Side-chain replacements in a minibinder against a bacterial Nudix hydrolase

The target was a bacterial Nudix hydrolase domain-containing protein, and the sequence used may represent one domain of it.

Target sequence: MTLEPDVTQALGVRPSVSAVIFDQRGRLLLQQRSDGGQWGLPGGSVEIGESLAEAARREVLEETGLVVVVRRLIGVYSEPALQVVRYPTGHVWHYVNVCFECGATSGALTTCDETLDLRYFSPRRLPGTLLPNHRVRIADARAGRAAAFIR

Starting minibinder, 65 residues long: MEDFNAAGALFRSMFRSNGGGLTVEEAVELARRKLAELPSLSEEDKRFFASVLLRYLRRREAEAQ

Structure prediction before any mutation:
Amino acid sequence: MTLEPDVTQALGVRPSVSAVIFDQRGRLLLQQRSDGGQWGLPGGSVEIGESLAEAARREVLEETGLVVVVRRLIGVYSEPALQVVRYPTGHVWHYVNVCFECGATSGALTTCDETLDLRYFSPRRLPGTLLPNHRVRIADARAGRAAAFIR
Amino acid sequence: MEDFNAAGALFRSMFRSNGGGLTVEEAVELARRKLAELPSLSEEDKRFFASVLLRYLRRREAEAQ
């Protein structure tokens, strides 16, 4: 998927979540997406009847096999230059993404049909094919700031 | 931790079988009964696992329509 600079192409605005999960060595969990091979944070759209935290926990379980707790809000990401996204199918959406730091309580990494690989990366050696809008969230997660980012 | 792993295994099994020929309601009820056998899971955790399964199976059902 790619960033779409023409915001009028969007079919609508969707709420979404993402999760930053660190292991005990300070490495973060990324997934390699099947719809283009790019790396990104676990996450996805909020469904009807879910709170944001419920959506984050559900998406992590579905995509990675981990059970997590939400630890803190990293930020809210709505800026059109980074949040209007074109999928390989041609569909365009404007995502309002809420990004949480989560801690794993149990589970074992298991890929889903939509995920080619799951891997912990050093924050200093992130993959070159990391989604650019997710790179911003990762940098914010590591900024050492108590207040959530509003982007 | 063994109960969380058992719940995860149940969950993944139900995903692979797409409910095992049961209706969505039947599959979720079966999952609830099996989760009740896991004494170290809180009631909140049991509801969480069941809700994730319900959402998954309803989504798959809608895609088949």
């Amino acid at each position: 998927m790619t960033l779409e600079p023409d915001v009028t192409q969007a079919l609508g605005v969707r709420p979404s979540v993402s999760a930053v999960i660190f292991d005990q060595r300070g490495r973060l969990l990324l997934q390699q997406r099947s719809d283009g091979g790019q790396w990104g944070l676990p996450g996805g759209s909020v469904e009807i009847g879910e709170s944001l935290a419920e959506a984050a926990r559900r998406e992590v379980l579905e995509e990675t096999g981990l059970v997590v707790v939400v630890r803190r809000l990293i930020g809210v990401y709505s800026e059109p230059a980074l949040q209007v996204v074109r999928y390989p199918t041609g569909h365009v959406w404007h995502y309002v993404n809420v990004c949480f730091e989560c801690g794993a309580t149990s589970g074992a990494l298991t890929t889903c049909d939509e995920t080619l690989d799951l891997r912990y990366f050093s924050p200093r050696r992130l993959p070159g094919t990391l989604l650019p809008n997710h790179r911003v969230r990762i940098a914010d997660a590591r900024a050492g700031r108590a207040a959530a980012f509003i982007r | 931790m063994e109960d969380f792993n058992a719940a995860g295994a149940l969950f993944r099994s139900m995903f692979r079988s797409n409910g095992g020929g049961l209706t969505v309601e039947e599959a979720v009820e079966l999952a609830r009964r099996k989760l009740a056998e896991l004494p170290s899971l809180s009631e909140e955790d049991k509801r969480f696992f069941a809700s994730v399964l319900l959402r998954y199976l309803r989504r798959r059902e809608a895609e088949a329509q």

The site on the target comprised a helical stretch (R57, R58 and L61 to T64), the strand residues V67 and S106, and loops carrying E47 to E50, G65, G107, T110 to C112 and E114. All structures and effects on binding described here came from computational prediction, and none from laboratory measurement.

Each candidate was made from the best design so far, called the parent sequence, and ranked against it. The first parent was the starting design, which could not be placed on the target with confidence.

Candidate 1. With R59K, in binder helix 3, binding was predicted to be looser than with the parent sequence. Lysine kept the positive charge but offered fewer hydrogen-bond donors than arginine. Neither design had a reliable placement, so contacts could not explain the difference. R59 was retained.

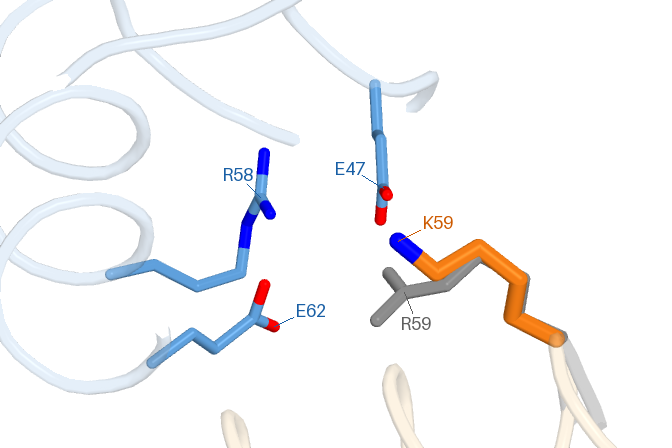
Binder replacement R59K, with the old side chain in gray, the new one in orange, and target residues E47, R58 and E62 in blue. The close-ups each come from a single predicted structure, whose polar contacts are dashed; the description keeps to bonds found in a majority of the models.

Candidate 2. What happened to predicted binding with F4M, in helix 1, was that it went up. The binder now took a definite position, with M4 resting against target V67. A flexible methionine may have fitted this small hydrophobic surface more easily than a rigid ring. F4M was carried forward.

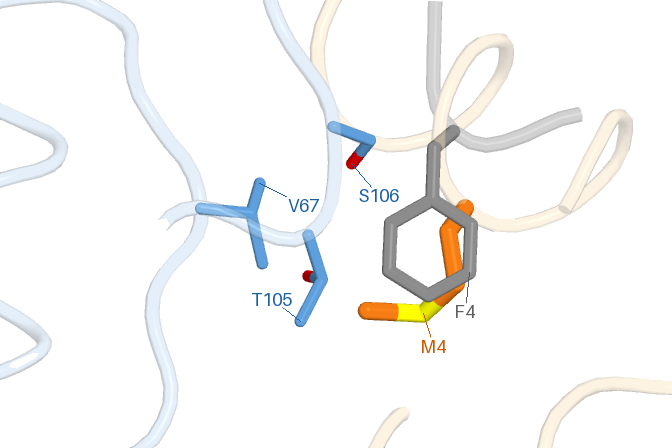
Binder replacement F4M with target V67, T105 and S106.

Candidate 3. Consider R12G, F15M, V24I and L54R, which together left predicted binding about where it was. In helix 1, G12 gave up the arginine's hydrogen bond to the target G65 backbone and its packing against G65 and T110. M15 still met target E62, as binder F11 now did too. Binder positions 24 and 54 had no steady contact before or after. Losses and gains may have balanced, and the parent sequence was kept.

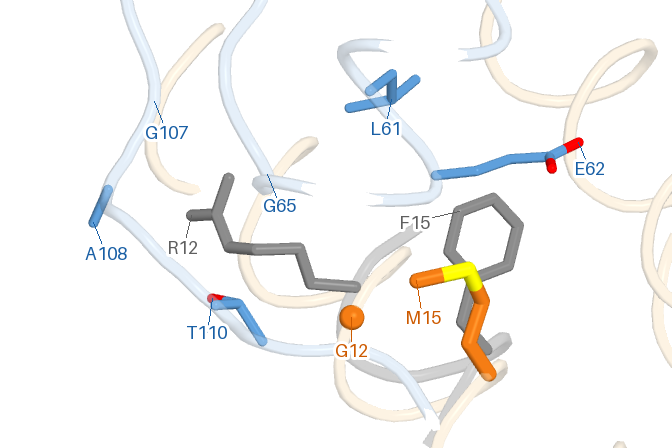
Binder replacements R12G and F15M with target residues including L61, E62, G65 and T110.

Candidate 4. With G8A, in helix 1, the binder was predicted to hold far more tightly than the parent sequence. Glycine had made no lasting contact, whereas alanine grazed target G65, V67 and G107. Binder R12 lost its hydrogen bond to the G65 backbone. Such light contacts hardly accounted for so large a gain, so alanine's stronger preference for a helix may have contributed. G8A was adopted.

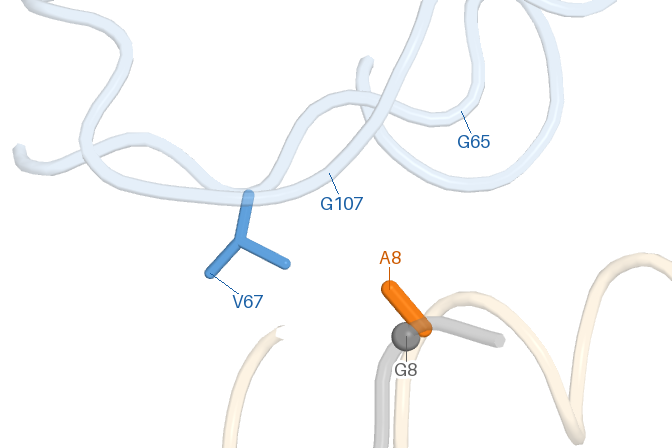
Binder replacement G8A with target G65, V67 and G107.

Candidate 5. With R59Q, predicted binding went down sharply. In the parent sequence, R59 formed salt bridges with target E47 and E62, despite the nearby positive charge of target R58. With glutamine, the binder had no dependable placement. A neutral amide can form hydrogen bonds but cannot pair charges, which probably mattered between these acids. R59 stayed.

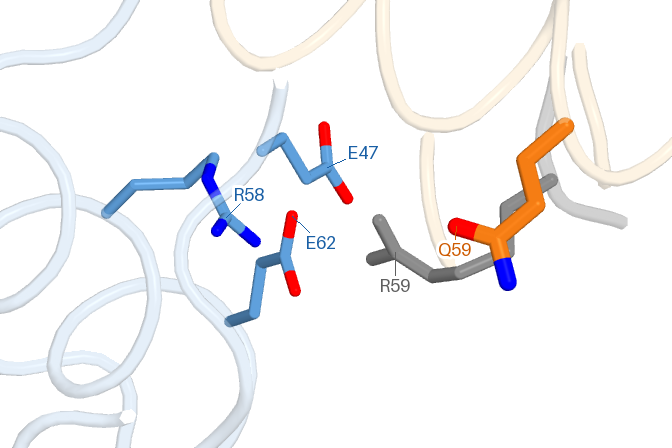
Binder replacement R59Q with target E47, R58 and E62.

Candidate 6. Consider V52L, in helix 3, which greatly worsened modelled binding. Valine had sat against R58 and L61 on the target helix, and with leucine the arrangement of the complex became uncertain. Both side chains are hydrophobic, so the likely difficulty was leucine's longer reach where the helices came close. The replacement was dropped.

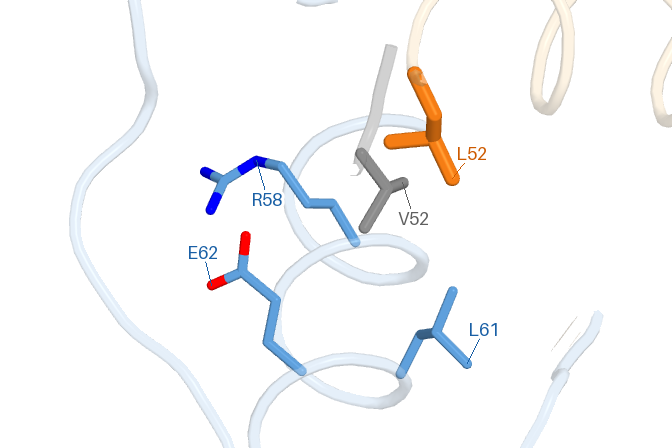
Binder replacement V52L with target R58, L61 and E62.

Candidate 7. With M4F, A8S, F15L and F48L, binding was expected to be far looser than with the parent sequence. Binder F48, in helix 3, had lain against target R57, R58 and L61, while M4 and A8 met the area around target V67, and F15 met target E62. No reliable placement remained. Losing the broad ring at 48 and reversing F4M were both plausible causes, but the combination did not separate them. None was kept.

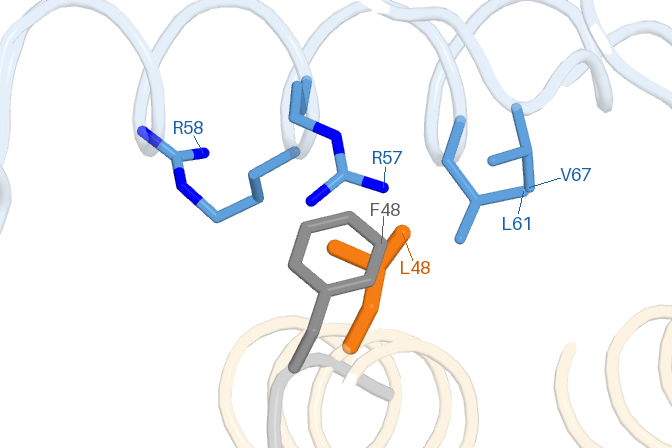
Binder replacement F48L with target R57, R58, L61 and V67.

Candidate 8. What happened to computed binding with M1N, R12Y, Y56K and R59A was that it fell steeply. N1 brushed target T105 and S106 as methionine had. Y12 kept contact with target T110 and added packing and hydrogen bonds along the backbone at L61, E62 and G65. K56 stayed against target E62 and added a salt bridge. However, A59 lost the bridges to target E47 and E62, and binder F15, R55 and R60 also lost contacts. Removal of R59 was a reasonable suspect, given R59Q, though it was not isolated here. The parent sequence stood.

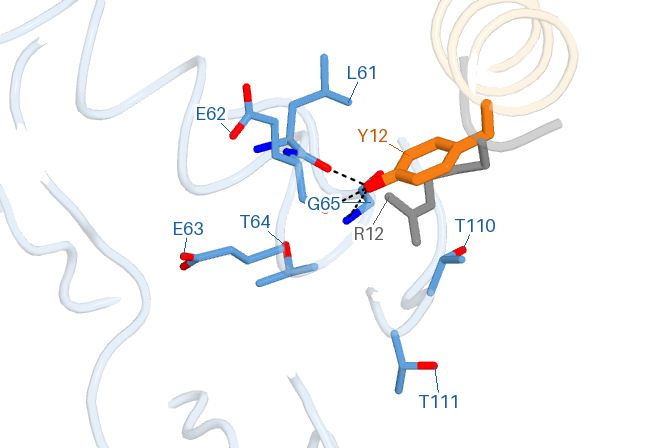
Binder replacement R12Y with target L61 to G65, T110 and T111.

Candidate 9. Consider F48Q, which made predicted binding much worse. The phenylalanine had covered target R57, R58 and L61, and with glutamine the binder could no longer be positioned reliably. Arginines have hydrocarbon stems beneath their charged tips, and with L61 these probably formed a surface better suited to a ring than to a polar amide. F48 was retained.

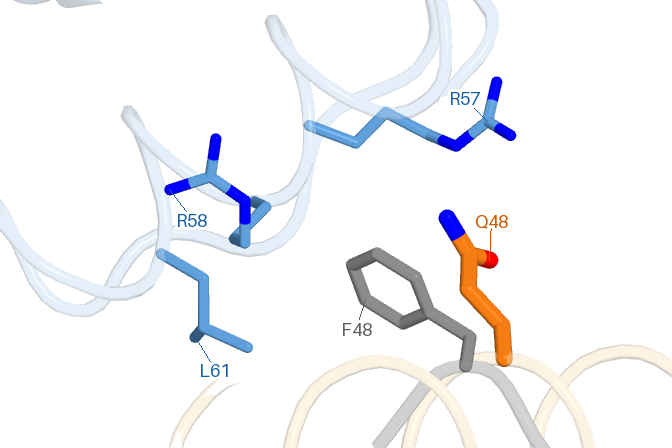
Binder replacement F48Q with target R57, R58 and L61.

Candidate 10. With M1S, at the binder's amino terminus, binding was predicted to be tighter than with the parent sequence. Methionine had lightly touched target T105 and S106, while serine brushed only S106. These contacts did not explain the gain, although a small polar residue may have suited a chain end with little to bury. M1S was carried forward.

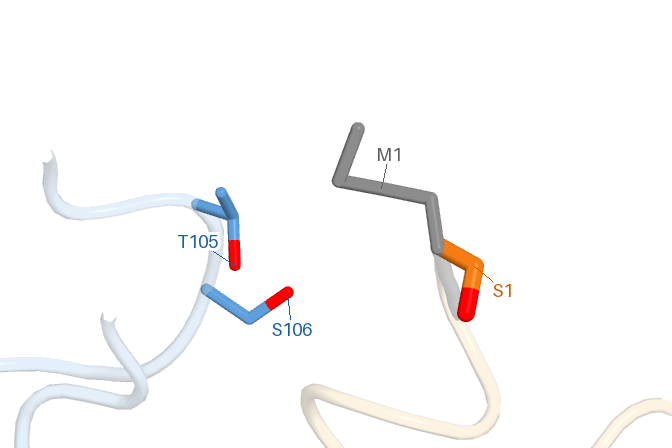
Binder replacement M1S with target T105 and S106.

Candidate 11. With R55S, in helix 3, modelled binding went down a long way. R55 had formed salt bridges with target E47 and E50, donated a hydrogen bond to the I48 backbone, and lain against both acids and the like-charged R58. Serine managed only a hydrogen bond to E47, apparently lacking the reach and charge to engage the whole acidic loop. R55 stayed.

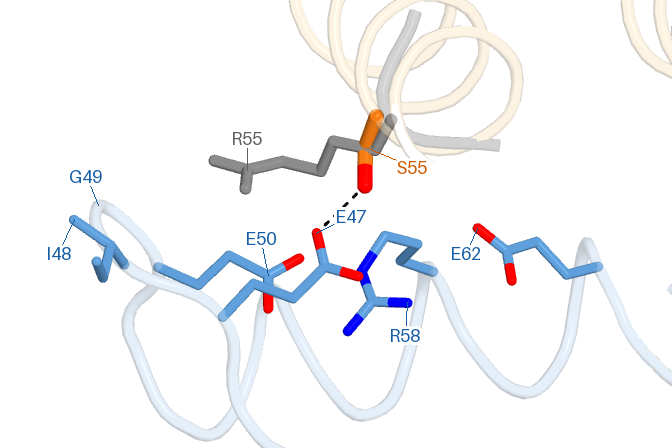
Binder replacement R55S with target E47 to E50, R58 and E62.

Candidate 12. Consider S1T, M4Y, A8S and F15Y, which together worsened predicted binding. T1 lost the light contact with target S106, and Y4 only skimmed target V67 and S106, where methionine had packed against V67. S8 hydrogen-bonded to the target G65 backbone, Y15 left target E62 for C112 and the D113 backbone, and binder D45 gained a salt bridge with target R57. The new polar contacts may not have repaid the lost packing and the cost of shedding water. The set was discarded.

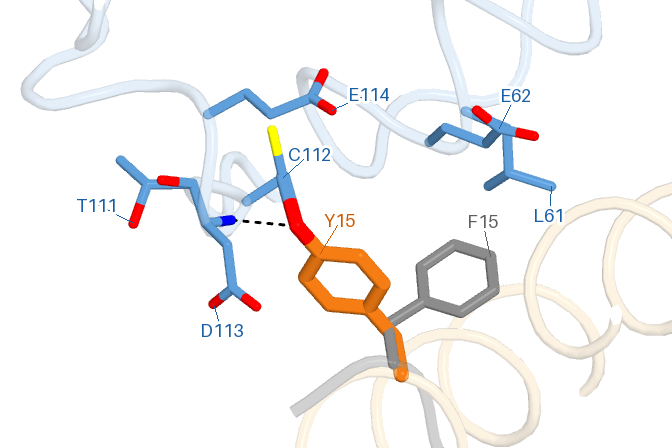
Binder replacement F15Y with target L61, E62 and T111 to E114.

Candidate 13. With F15I, in helix 1, the binder was expected to bind more tightly than the parent sequence. Phenylalanine had rested on target E62, but isoleucine made no steady contact, and binder R12 lost a hydrogen bond to target T110. The contacts therefore offered no explanation for the improvement. F15I was adopted.

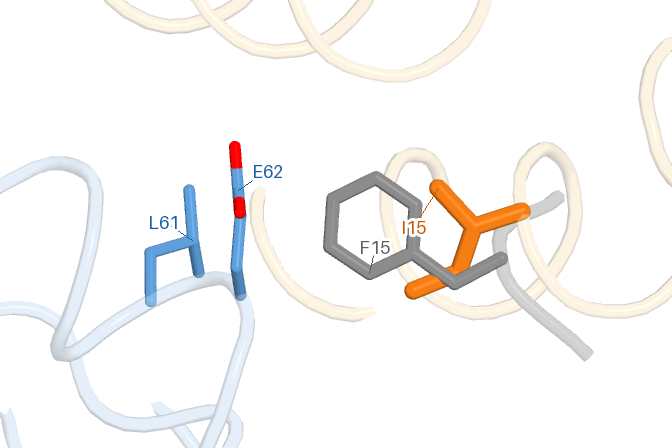
Binder replacement F15I with target L61 and E62.

Candidate 14. What happened to predicted binding with F11I, R12V, V52A and R60K was that it rose. I11 and A52 touched the target helix more lightly than their larger predecessors, position 12 moved its contact from target T110 to L61, and the salt bridge from position 60 shifted from target D113 to E114. Binder I15 now met target E62, and binder R16 gained hydrogen bonds to the E62 and T110 backbones, while M4 lost its packing against target V67. Smaller side chains may have let the helices settle differently, but no single replacement could be credited. All four were carried forward.

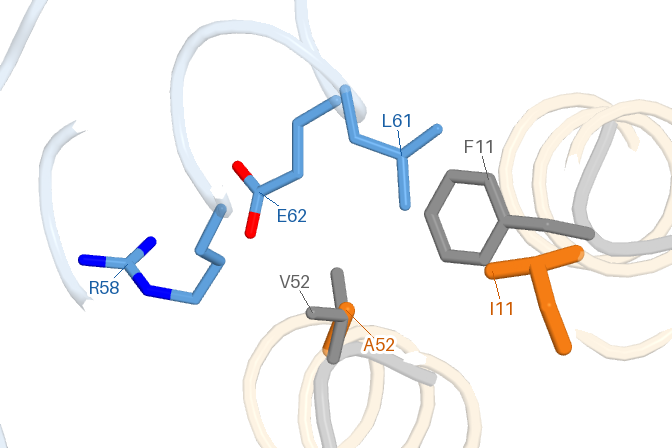
Binder replacements V52A and F11I with target R58, L61 and E62.

Candidate 15. Consider F48W, F49S, Y56Q and R59M, which severely weakened computed binding. These helix 3 positions had spanned much of the site: F48 on target R57, R58 and L61, F49 on L61 and V67, Y56 on E62, and R59 bridging E47 and E62. The candidate had no trustworthy placement. Ring packing and charge pairing had been altered together, so their shares in the loss were unknown. The parent sequence was kept.

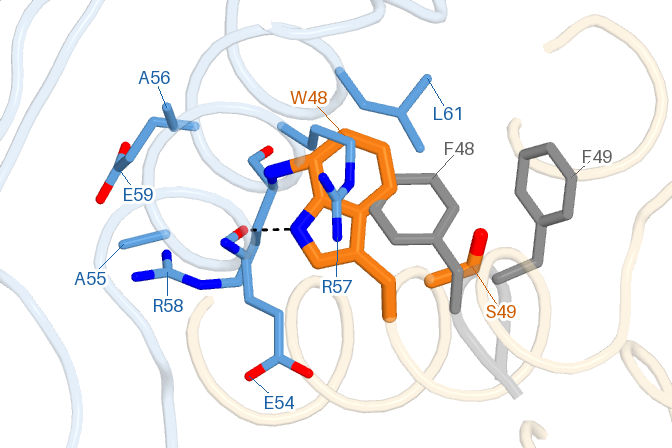
Binder replacements F48W and F49S with target E54 to E59 and L61.

Candidate 16. With R55E, binding was predicted to be looser than with the parent sequence. Glutamate still lay against target R58, but it lost the salt bridges to target E47 and E50 and the hydrogen bond to I48, and it brought a negative charge close to E47. As with R55S, the result suggested that this loop favored a long, positive partner. R55 was retained.

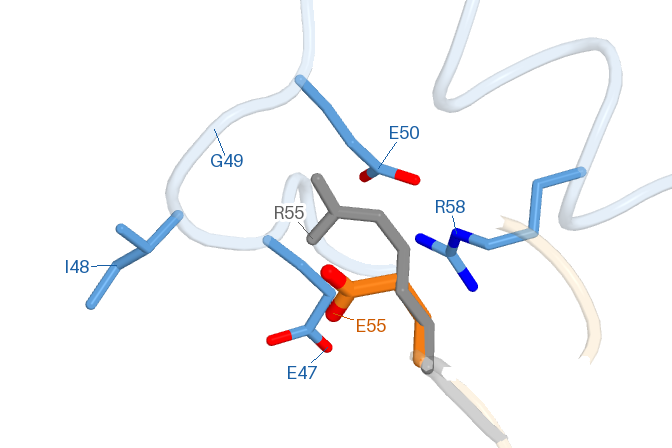
Binder replacement R55E with target E47 to E50 and R58.

Candidate 17. With N5A, in helix 1, predicted binding more or less stayed put. Asparagine had hydrogen-bonded to the target G107 backbone, whereas alanine used its own backbone to bond with target S106. The exchange may have been roughly even, implying that the amide side chain was dispensable. The parent sequence kept N5.

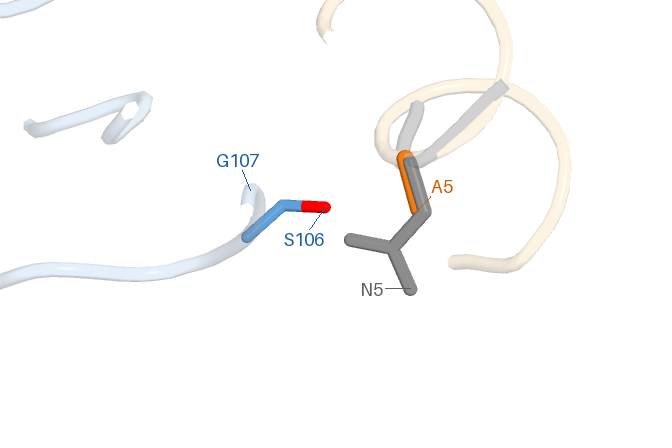
Binder replacement N5A with target S106 and G107.

Candidate 18. Consider A8K, R16S, A52E and R55K, which made modelled binding far worse. A8 had lightly touched target L61, G65, V67 and G107, and A52 had grazed target R58, L61 and E62, so long, charged side chains may have crowded both places. The set also removed binder R16, which had bonded to the backbone of target E62, T110 and T111, and changed the partner of target E47 and E50. No reliable placement remained to distinguish these causes, and none of the replacements was kept.

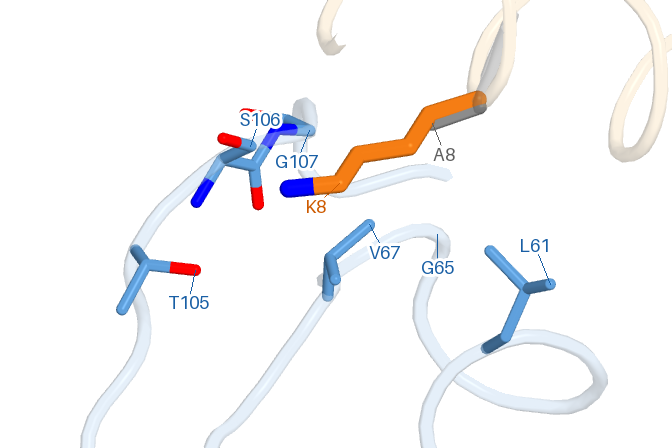
Binder replacement A8K, with the candidate laid onto the parent's pose, and target L61, G65, V67 and T105 to G107.

Candidate 19. With R59Y, the binder was expected to hold less tightly than the parent sequence. Tyrosine made no steady contact where arginine had bridged target E47 and E62. The salt bridges from binder R55 to target E47 and from binder K60 to target E114 also disappeared, although A52 settled more firmly against target R58. R59 thus seemed to support neighboring charge pairs as well as its own, and it was retained.

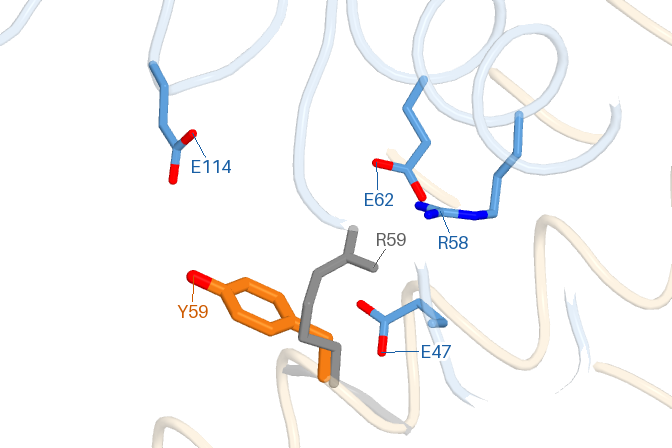
Binder replacement R59Y with target E47, R58, E62 and E114.

The best design overall was candidate 14, which carried M1S, F4M, G8A, F11I, R12V, F15I, V52A and R60K. Its predicted binding was far better than that of the starting design, and its interface was modelled with confidence.

Final sequence: SEDMNAAAALIVSMIRSNGGGLTVEEAVELARRKLAELPSLSEEDKRFFASALLRYLRRKEAEAQ

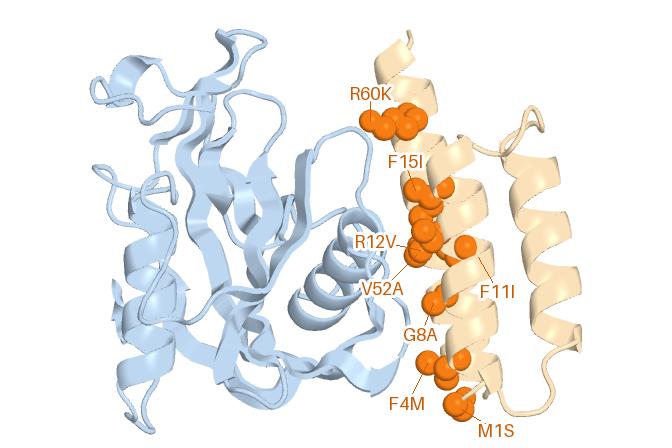
The whole final complex, with the target in pale blue, the binder in pale orange, and side chains that differ from the start as orange spheres.

The predictions favored a binder whose helix 3 supplied both charge and hydrophobic surface. Arginine at 55 paired with target E47 and E50, and arginine at 59 with target E47 and E62. Every single replacement at either position lowered predicted binding, even lysine at 59 in the starting design. Phenylalanine at 48 suited the surface formed by target R57, R58 and L61. Binder F49 and Y56 extended the aromatic packing and K60 reached target E114, though none of these three was tested alone.

On helix 1, the predictions favored serine just before it at 1, methionine at 4, alanine at 8 and isoleucine at 15, while position 5 accepted asparagine or alanine. The best design also set a compact V12 against target L61 and used R16 to reach the backbone at target E62, T110 and T111. Where helix 3 approached the target helix, position 52 was best kept small, as alanine or valine.

The changes to avoid, by these predictions, were removing the arginine at binder position 55 or 59, putting a polar side chain at 48, and enlarging 52 beyond valine. Extra polar contacts elsewhere were no assurance of tighter predicted binding.